# Mutating a minibinder against a DUF3718 domain-containing protein

The target is a DUF3718 domain-containing protein.

Target sequence: MKIRAALLSLFISSSALSGELVRGATIEEVANTASNLKVFYIKVKGGNGPCANRSIIFPASQAPSPEAYERAFSIALAAAASGKKIRAHNYIDDDCHGAGFIGMFSE

Starting binder: SSFDISKIDLSELKPDMTDEELIEFFSKLFSHVDDDYTLYFKDGKLIIETPNRVVEIEVTEQEDGSLFIRMRLIEEVEEQ

Nothing here is measured in an assay; every structure and every effect on binding is a model's prediction.

## Step 1: K7N

K7N: keep or toss, binding-wise? Either, since predicted binding is unaffected. Binder position 7 lies in a loop, and neither lysine nor asparagine holds a lasting contact with the target, so the positive charge appears dispensable. The starting design remains the incumbent, the best design so far and the base for the next mutation.

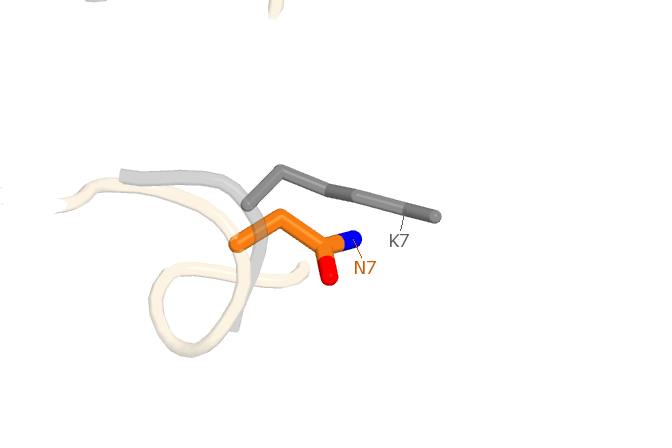
K7N on the binder, old side chain in gray and new in orange, with no target residue (blue in the close-ups) near enough to draw. Each close-up shows one of several predicted models, with close polar atoms joined by dashes; the discussion ignores those that don't recur across predictions.

## Step 2: M71L+E78P

Compared with the incumbent, does M71L+E78P improve binding? No, predicted binding is on a par, and neither mutation is kept.

In binder strand 4, M71 forms a backbone hydrogen bond with target V30 and nestles against target V30, L77 and A80. Leucine preserves the bond and touches target L77, A80 and A81, one hydrophobic side chain standing in for another. In a binder loop, E78P gives up only a glancing contact with target K45.

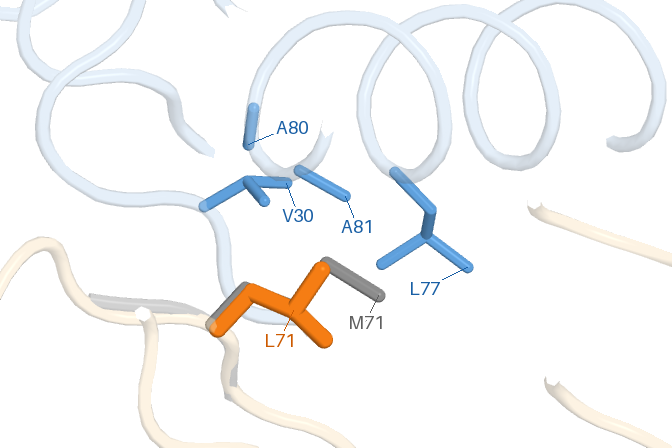
Binder mutation M71L with target V30, L77, A80 and A81.

## Step 3: L10M

Is L10M likely to make the binder stickier toward the target? Yes, it is predicted to be stickier, and it becomes the incumbent.

This binder loop residue rests against F73 and L77 of the target helix both before and after. Methionine is longer and more flexible than leucine and may fit that hydrophobic patch better, though the unchanged partners leave the reason open.

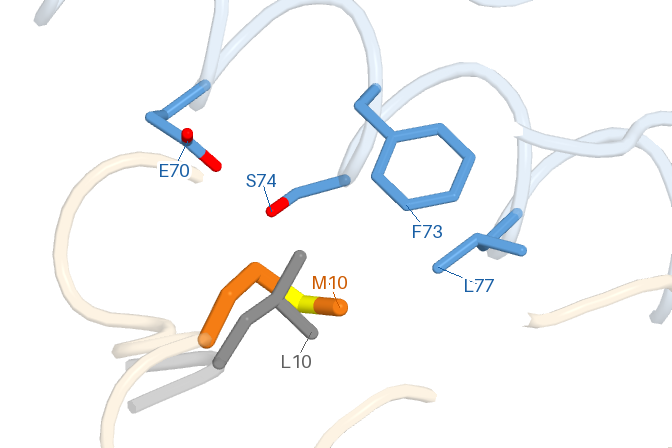
Binder mutation L10M with target E70, F73, S74 and L77.

## Step 4: K7N

Does K7N strengthen binding now that the binder carries M10? No, computed binding stays about the same, and the incumbent stands.

The asparagine grazes target R71. Elsewhere, binder L29 meets target S74 and binder R53 gains a hydrogen bond to the backbone of target A81, but these additions bring no evident benefit.

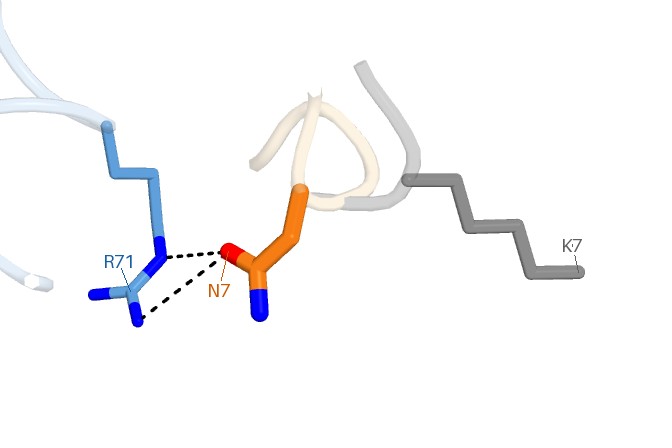
Binder mutation K7N with target R71.

## Step 5: S66D+I69Y

Keep or toss S66D+I69Y? Toss; predicted binding worsens sharply.

Both sites lie in binder strand 4. S66 only brushes target S35, whereas I69 hydrogen-bonds through its backbone to target N32 and leans on target F73. The mutant cannot be placed reliably on the target. A bulky tyrosine may crowd the junction of target strand and helix, but the new aspartate could also be responsible.

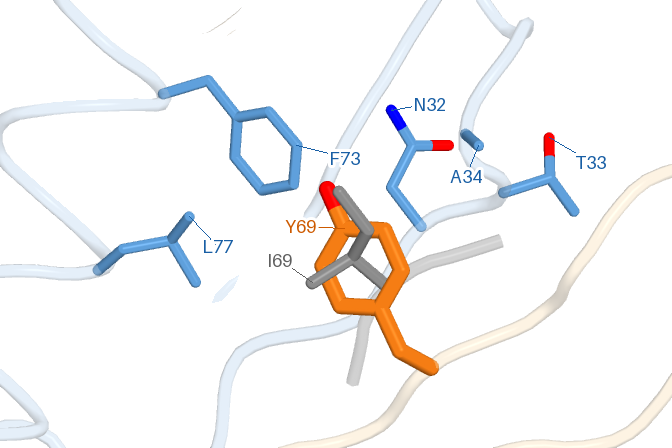
Binder mutation I69Y with target N32, T33, A34, F73 and L77.

## Step 6: I8Y+L73K

Does the I8Y+L73K version bind better than the incumbent? No, predicted binding declines, and the pair is dropped.

Binder loop residue 8 goes from skimming target S74 to forming a backbone hydrogen bond with it and lying against target S74 and A78. In strand 4, binder K73 keeps leucine's backbone bond and contact with target E28 and adds a salt bridge to it. However, it sits near the positive target K45, while binder E76 ends up near the negative target E28. Repulsion may outweigh the gains, although neither mutation is tested alone.

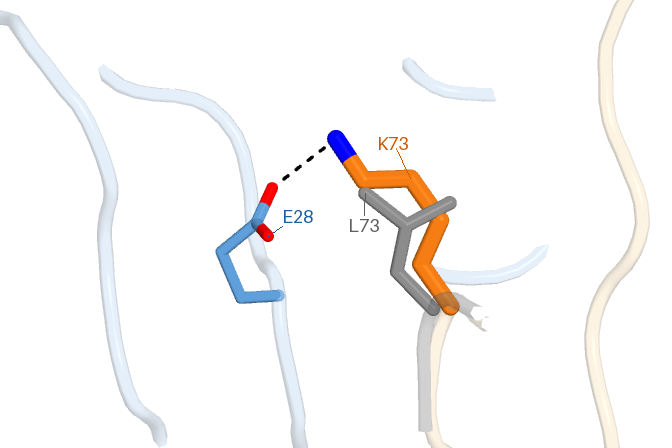
Binder mutation L73K with target E28.

## Step 7: D34R+M71G

Is D34R+M71G likely to make the binder stickier? No, binding is expected to be unchanged, so the incumbent stays.

Glycine at binder position 71 retains the backbone bond to target V30 but loses all packing against target V30, L77, A80 and A81. Binder loop residue 34, previously unengaged, now touches target S82 and hydrogen-bonds to its backbone. Binder R53 also bonds to the backbone of target I27, and binder I69 reaches target L77. These gains may offset the missing methionine.

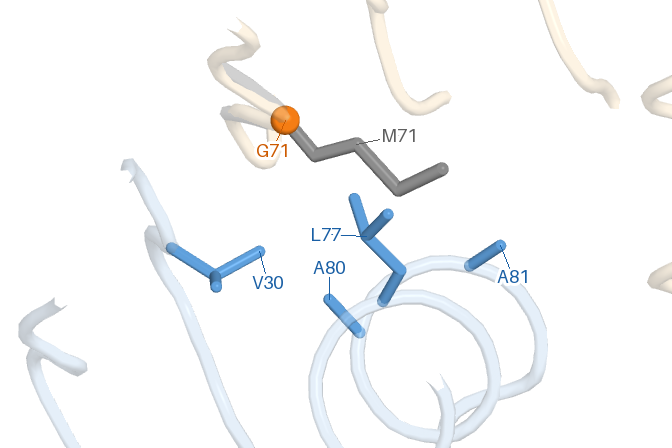
Binder mutation M71G with target V30, L77, A80 and A81.

## Step 8: L29A+I69M

Does L29A+I69M strengthen binding? No, modelled binding gets much weaker, and both mutations are discarded.

Shortening L29 in binder helix 1 removes its contact with target L77. Binder M69 keeps isoleucine's backbone bonds to target N32 and its contact with target F73, and extends to target L77. Lost hydrophobic cover may be the cost, or the loss of a strand-favoring isoleucine; this step cannot separate them.

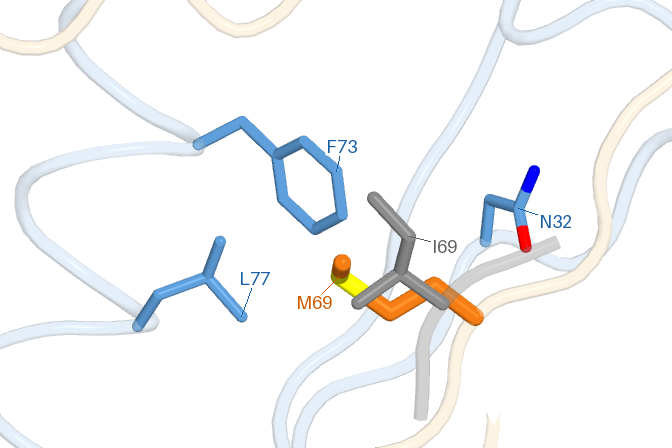
Binder mutation I69M with target N32, F73 and L77.

## Step 9: S2E+D34I

S2E+D34I: keep or toss? Keep; predicted binding improves, and both join L10M in the incumbent.

Neither of the original binder loop residues engages the target consistently. Now E2 forms a salt bridge with target R87, and I34 settles against target A81 and S82, where the helix ends. Binder V33 also gains target A78, and binder R53 bonds to the backbone of target I27. Charge pairing and added nonpolar contact are both plausible causes, so neither mutation takes sole credit.

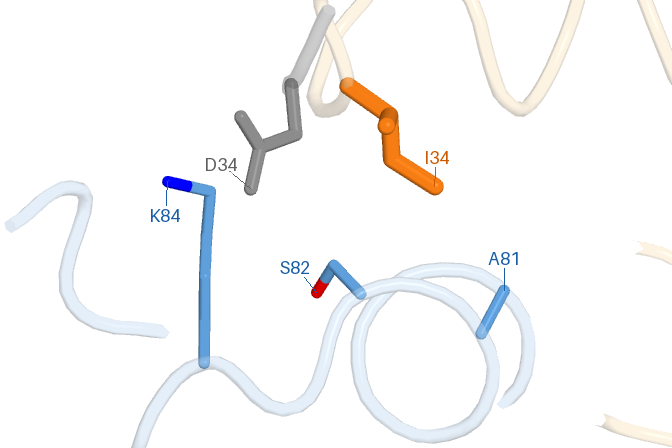
Binder mutation D34I with target A81, S82 and K84.

## Step 10: I5L+K7N

Set against the incumbent, does I5L+K7N improve binding? Yes, computed binding improves, and both mutations are carried forward.

In the binder's opening loop, I5 touches target S74 and I75, while L5 touches only I75. Position 7 stays free of the target. The gains appear at binder F3, which adds target K84, F105 and S106, suggesting that the loop reseats itself. Since K7N alone is neutral in earlier steps, I5L is the likelier cause, though the two may cooperate.

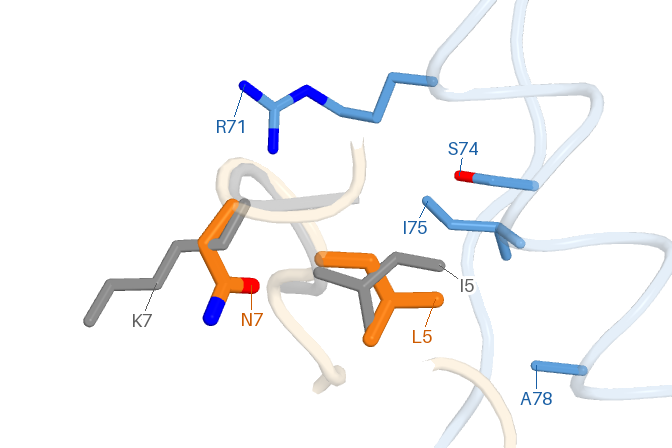
Binder mutations I5L+K7N with target R71, S74, I75 and A78.

## Step 11: M71W

Is M71W likely to make the binder stickier? No, it is predicted to be far less sticky, and methionine stays.

Binder M71 fits among target V30, L77, A80 and A81 while bonding to the V30 backbone. With tryptophan, the model finds no dependable arrangement of the complex. Designs with leucine or glycine here hold their ground, so the large, rigid ring probably exceeds the available space.

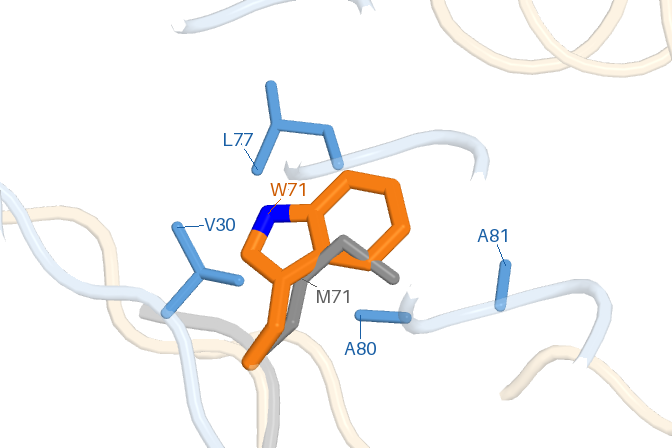
Binder mutation M71W with target V30, L77, A80 and A81.

## Step 12: F3I+E75K

Does F3I+E75K strengthen binding? No, predicted binding stays about the same, and the incumbent is retained.

Like phenylalanine, isoleucine at binder position 3 contacts target K84, M104, F105 and S106 and shares a backbone hydrogen bond with M104, so an aromatic ring seems unnecessary. Binder position 75, in strand 4, has no stable target partner with either charge. Binder V33 picks up target S82 and K84 without apparent benefit.

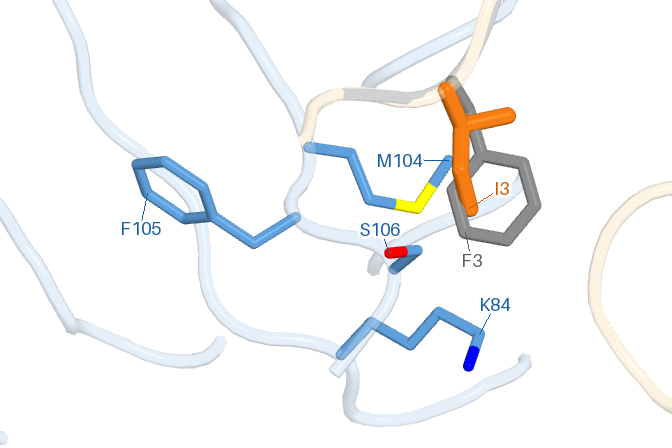
Binder mutation F3I with target K84, M104, F105 and S106.

## Step 13: D36N+M71L

Keep or toss D36N+M71L, as far as binding goes? Either; modelled binding is unaffected, so the incumbent remains.

Binder loop position 36 makes no persistent target contact in either form. Binder L71 keeps the backbone bond to target V30 and still meets target L77 and A80, though it no longer packs against V30 or A81. As in step 2, leucine looks like an adequate substitute.

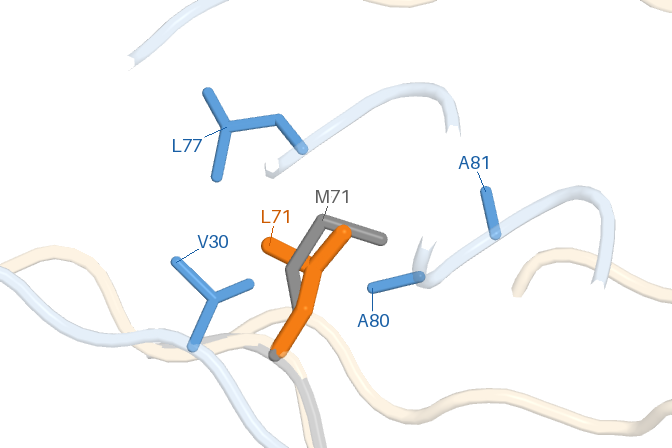
Binder mutation M71L beside target V30, L77, A80 and A81.

## Step 14: L73Y

Does the L73Y version bind better than the incumbent? No, predicted binding declines steeply, and leucine stays.

Tyrosine keeps the same backbone bond and packing with target E28, so local contacts do not explain the drop. Farther away, binder M10 trades target L77 for target E70, binder Q62 loses target A34, and binder L29 and V55 gain target S74 and A81, respectively. The larger ring may shift how the whole binder sits.

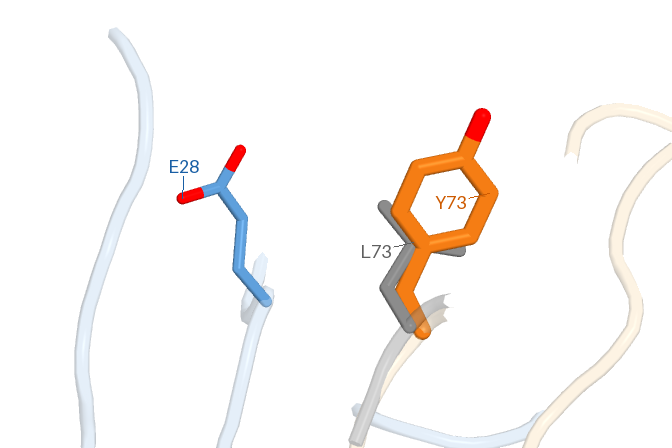
Binder mutation L73Y with target E28.

## Step 15: S1A+R70L

Is S1A+R70L likely to make the binder stickier? No, it is expected to be less sticky, and the pair is set aside.

Binder residue 1 keeps its backbone bond with target S106, and binder residue 70, in strand 4, still lies across target E29 and A31. The contacts therefore offer no clear explanation. Arginine may suit the acidic E29 better than leucine does, but S1A cannot be ruled out.

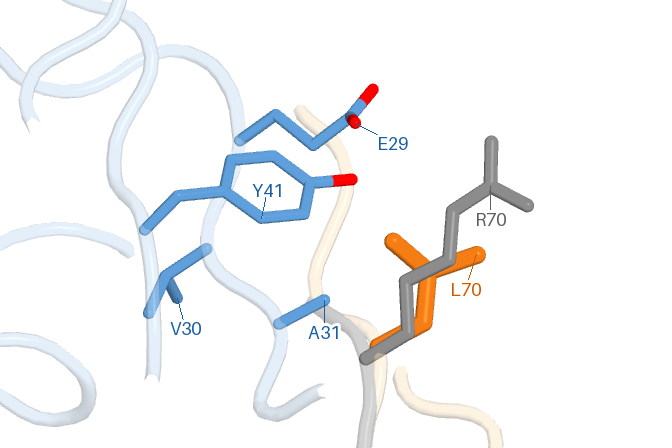
Binder mutation R70L with target E29, V30, A31 and Y41.

## Step 16: R53W+R70K

Does R53W+R70K strengthen binding? No, computed binding gets far weaker, and the incumbent holds.

From binder strand 3, R53 hydrogen-bonds to the backbones of target I27 and A80 and touches target G83. Tryptophan instead bonds to the backbone of target A81 and rests on target A81 and S82. Binder V33 and V55 gain target S82 and A81, respectively, while binder Q62 loses target A34. Because binder K70 preserves the charge and the contacts with target E29 and A31, losing R53's bridge is the likelier cause, though it is not isolated.

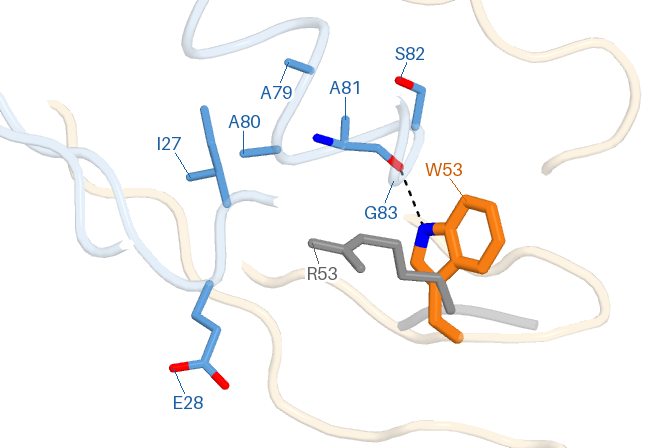
Binder mutation R53W with nearby target residues, including I27, A80, A81, S82 and G83.

## The resulting design

The best design carries S2E+I5L+K7N+L10M+D34I. It is predicted to bind far better than the starting binder, with a confidently modelled interface.

Its sequence: SEFDLSNIDMSELKPDMTDEELIEFFSKLFSHVIDDYTLYFKDGKLIIETPNRVVEIEVTEQEDGSLFIRMRLIEEVEEQ

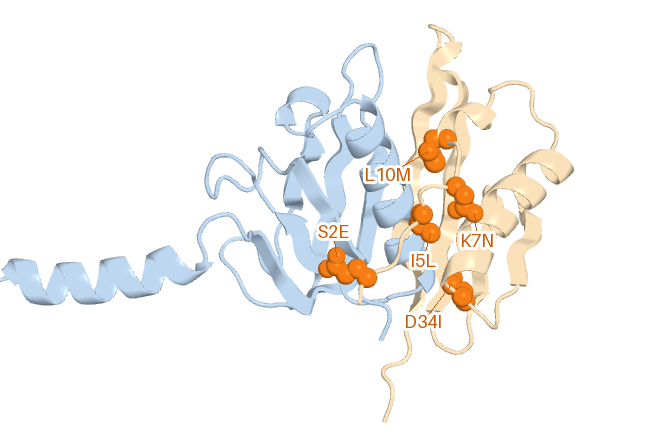
The whole complex, with the target pale blue, the binder pale orange and the side chains that differ from the start as orange spheres.

## What this target wants from a binder

The predictions favor a binder strand that pairs with the target's strand, with backbone hydrogen bonds from binder I69, M71 and L73 to target N32, V30 and E28. Medium-sized hydrophobic side chains suit these positions, and leucine serves about as well as methionine at 71.

They also favor nonpolar cover along the target helix from F73 to S82, supplied by binder L5, M10, L29, F30, V33 and I34. Phenylalanine or isoleucine at binder position 3 lies against the target's tail around M104. The favored polar features, none tested alone, are an acid at binder position 2 facing target R87, an arginine at 53 bridging the backbones of target I27 and A80, and an arginine at 70 beside target E29.

The clearest things to avoid in the binder are tryptophan at 71 and tyrosine at 73. Paired mutations also cast suspicion on replacing I69, R53 or R70, trimming L29, and placing lysine at 73 near target K45. Extra contacts do not by themselves improve predicted binding: the mutations carried forward all lie in the binder's loops and leave its pairing strand intact.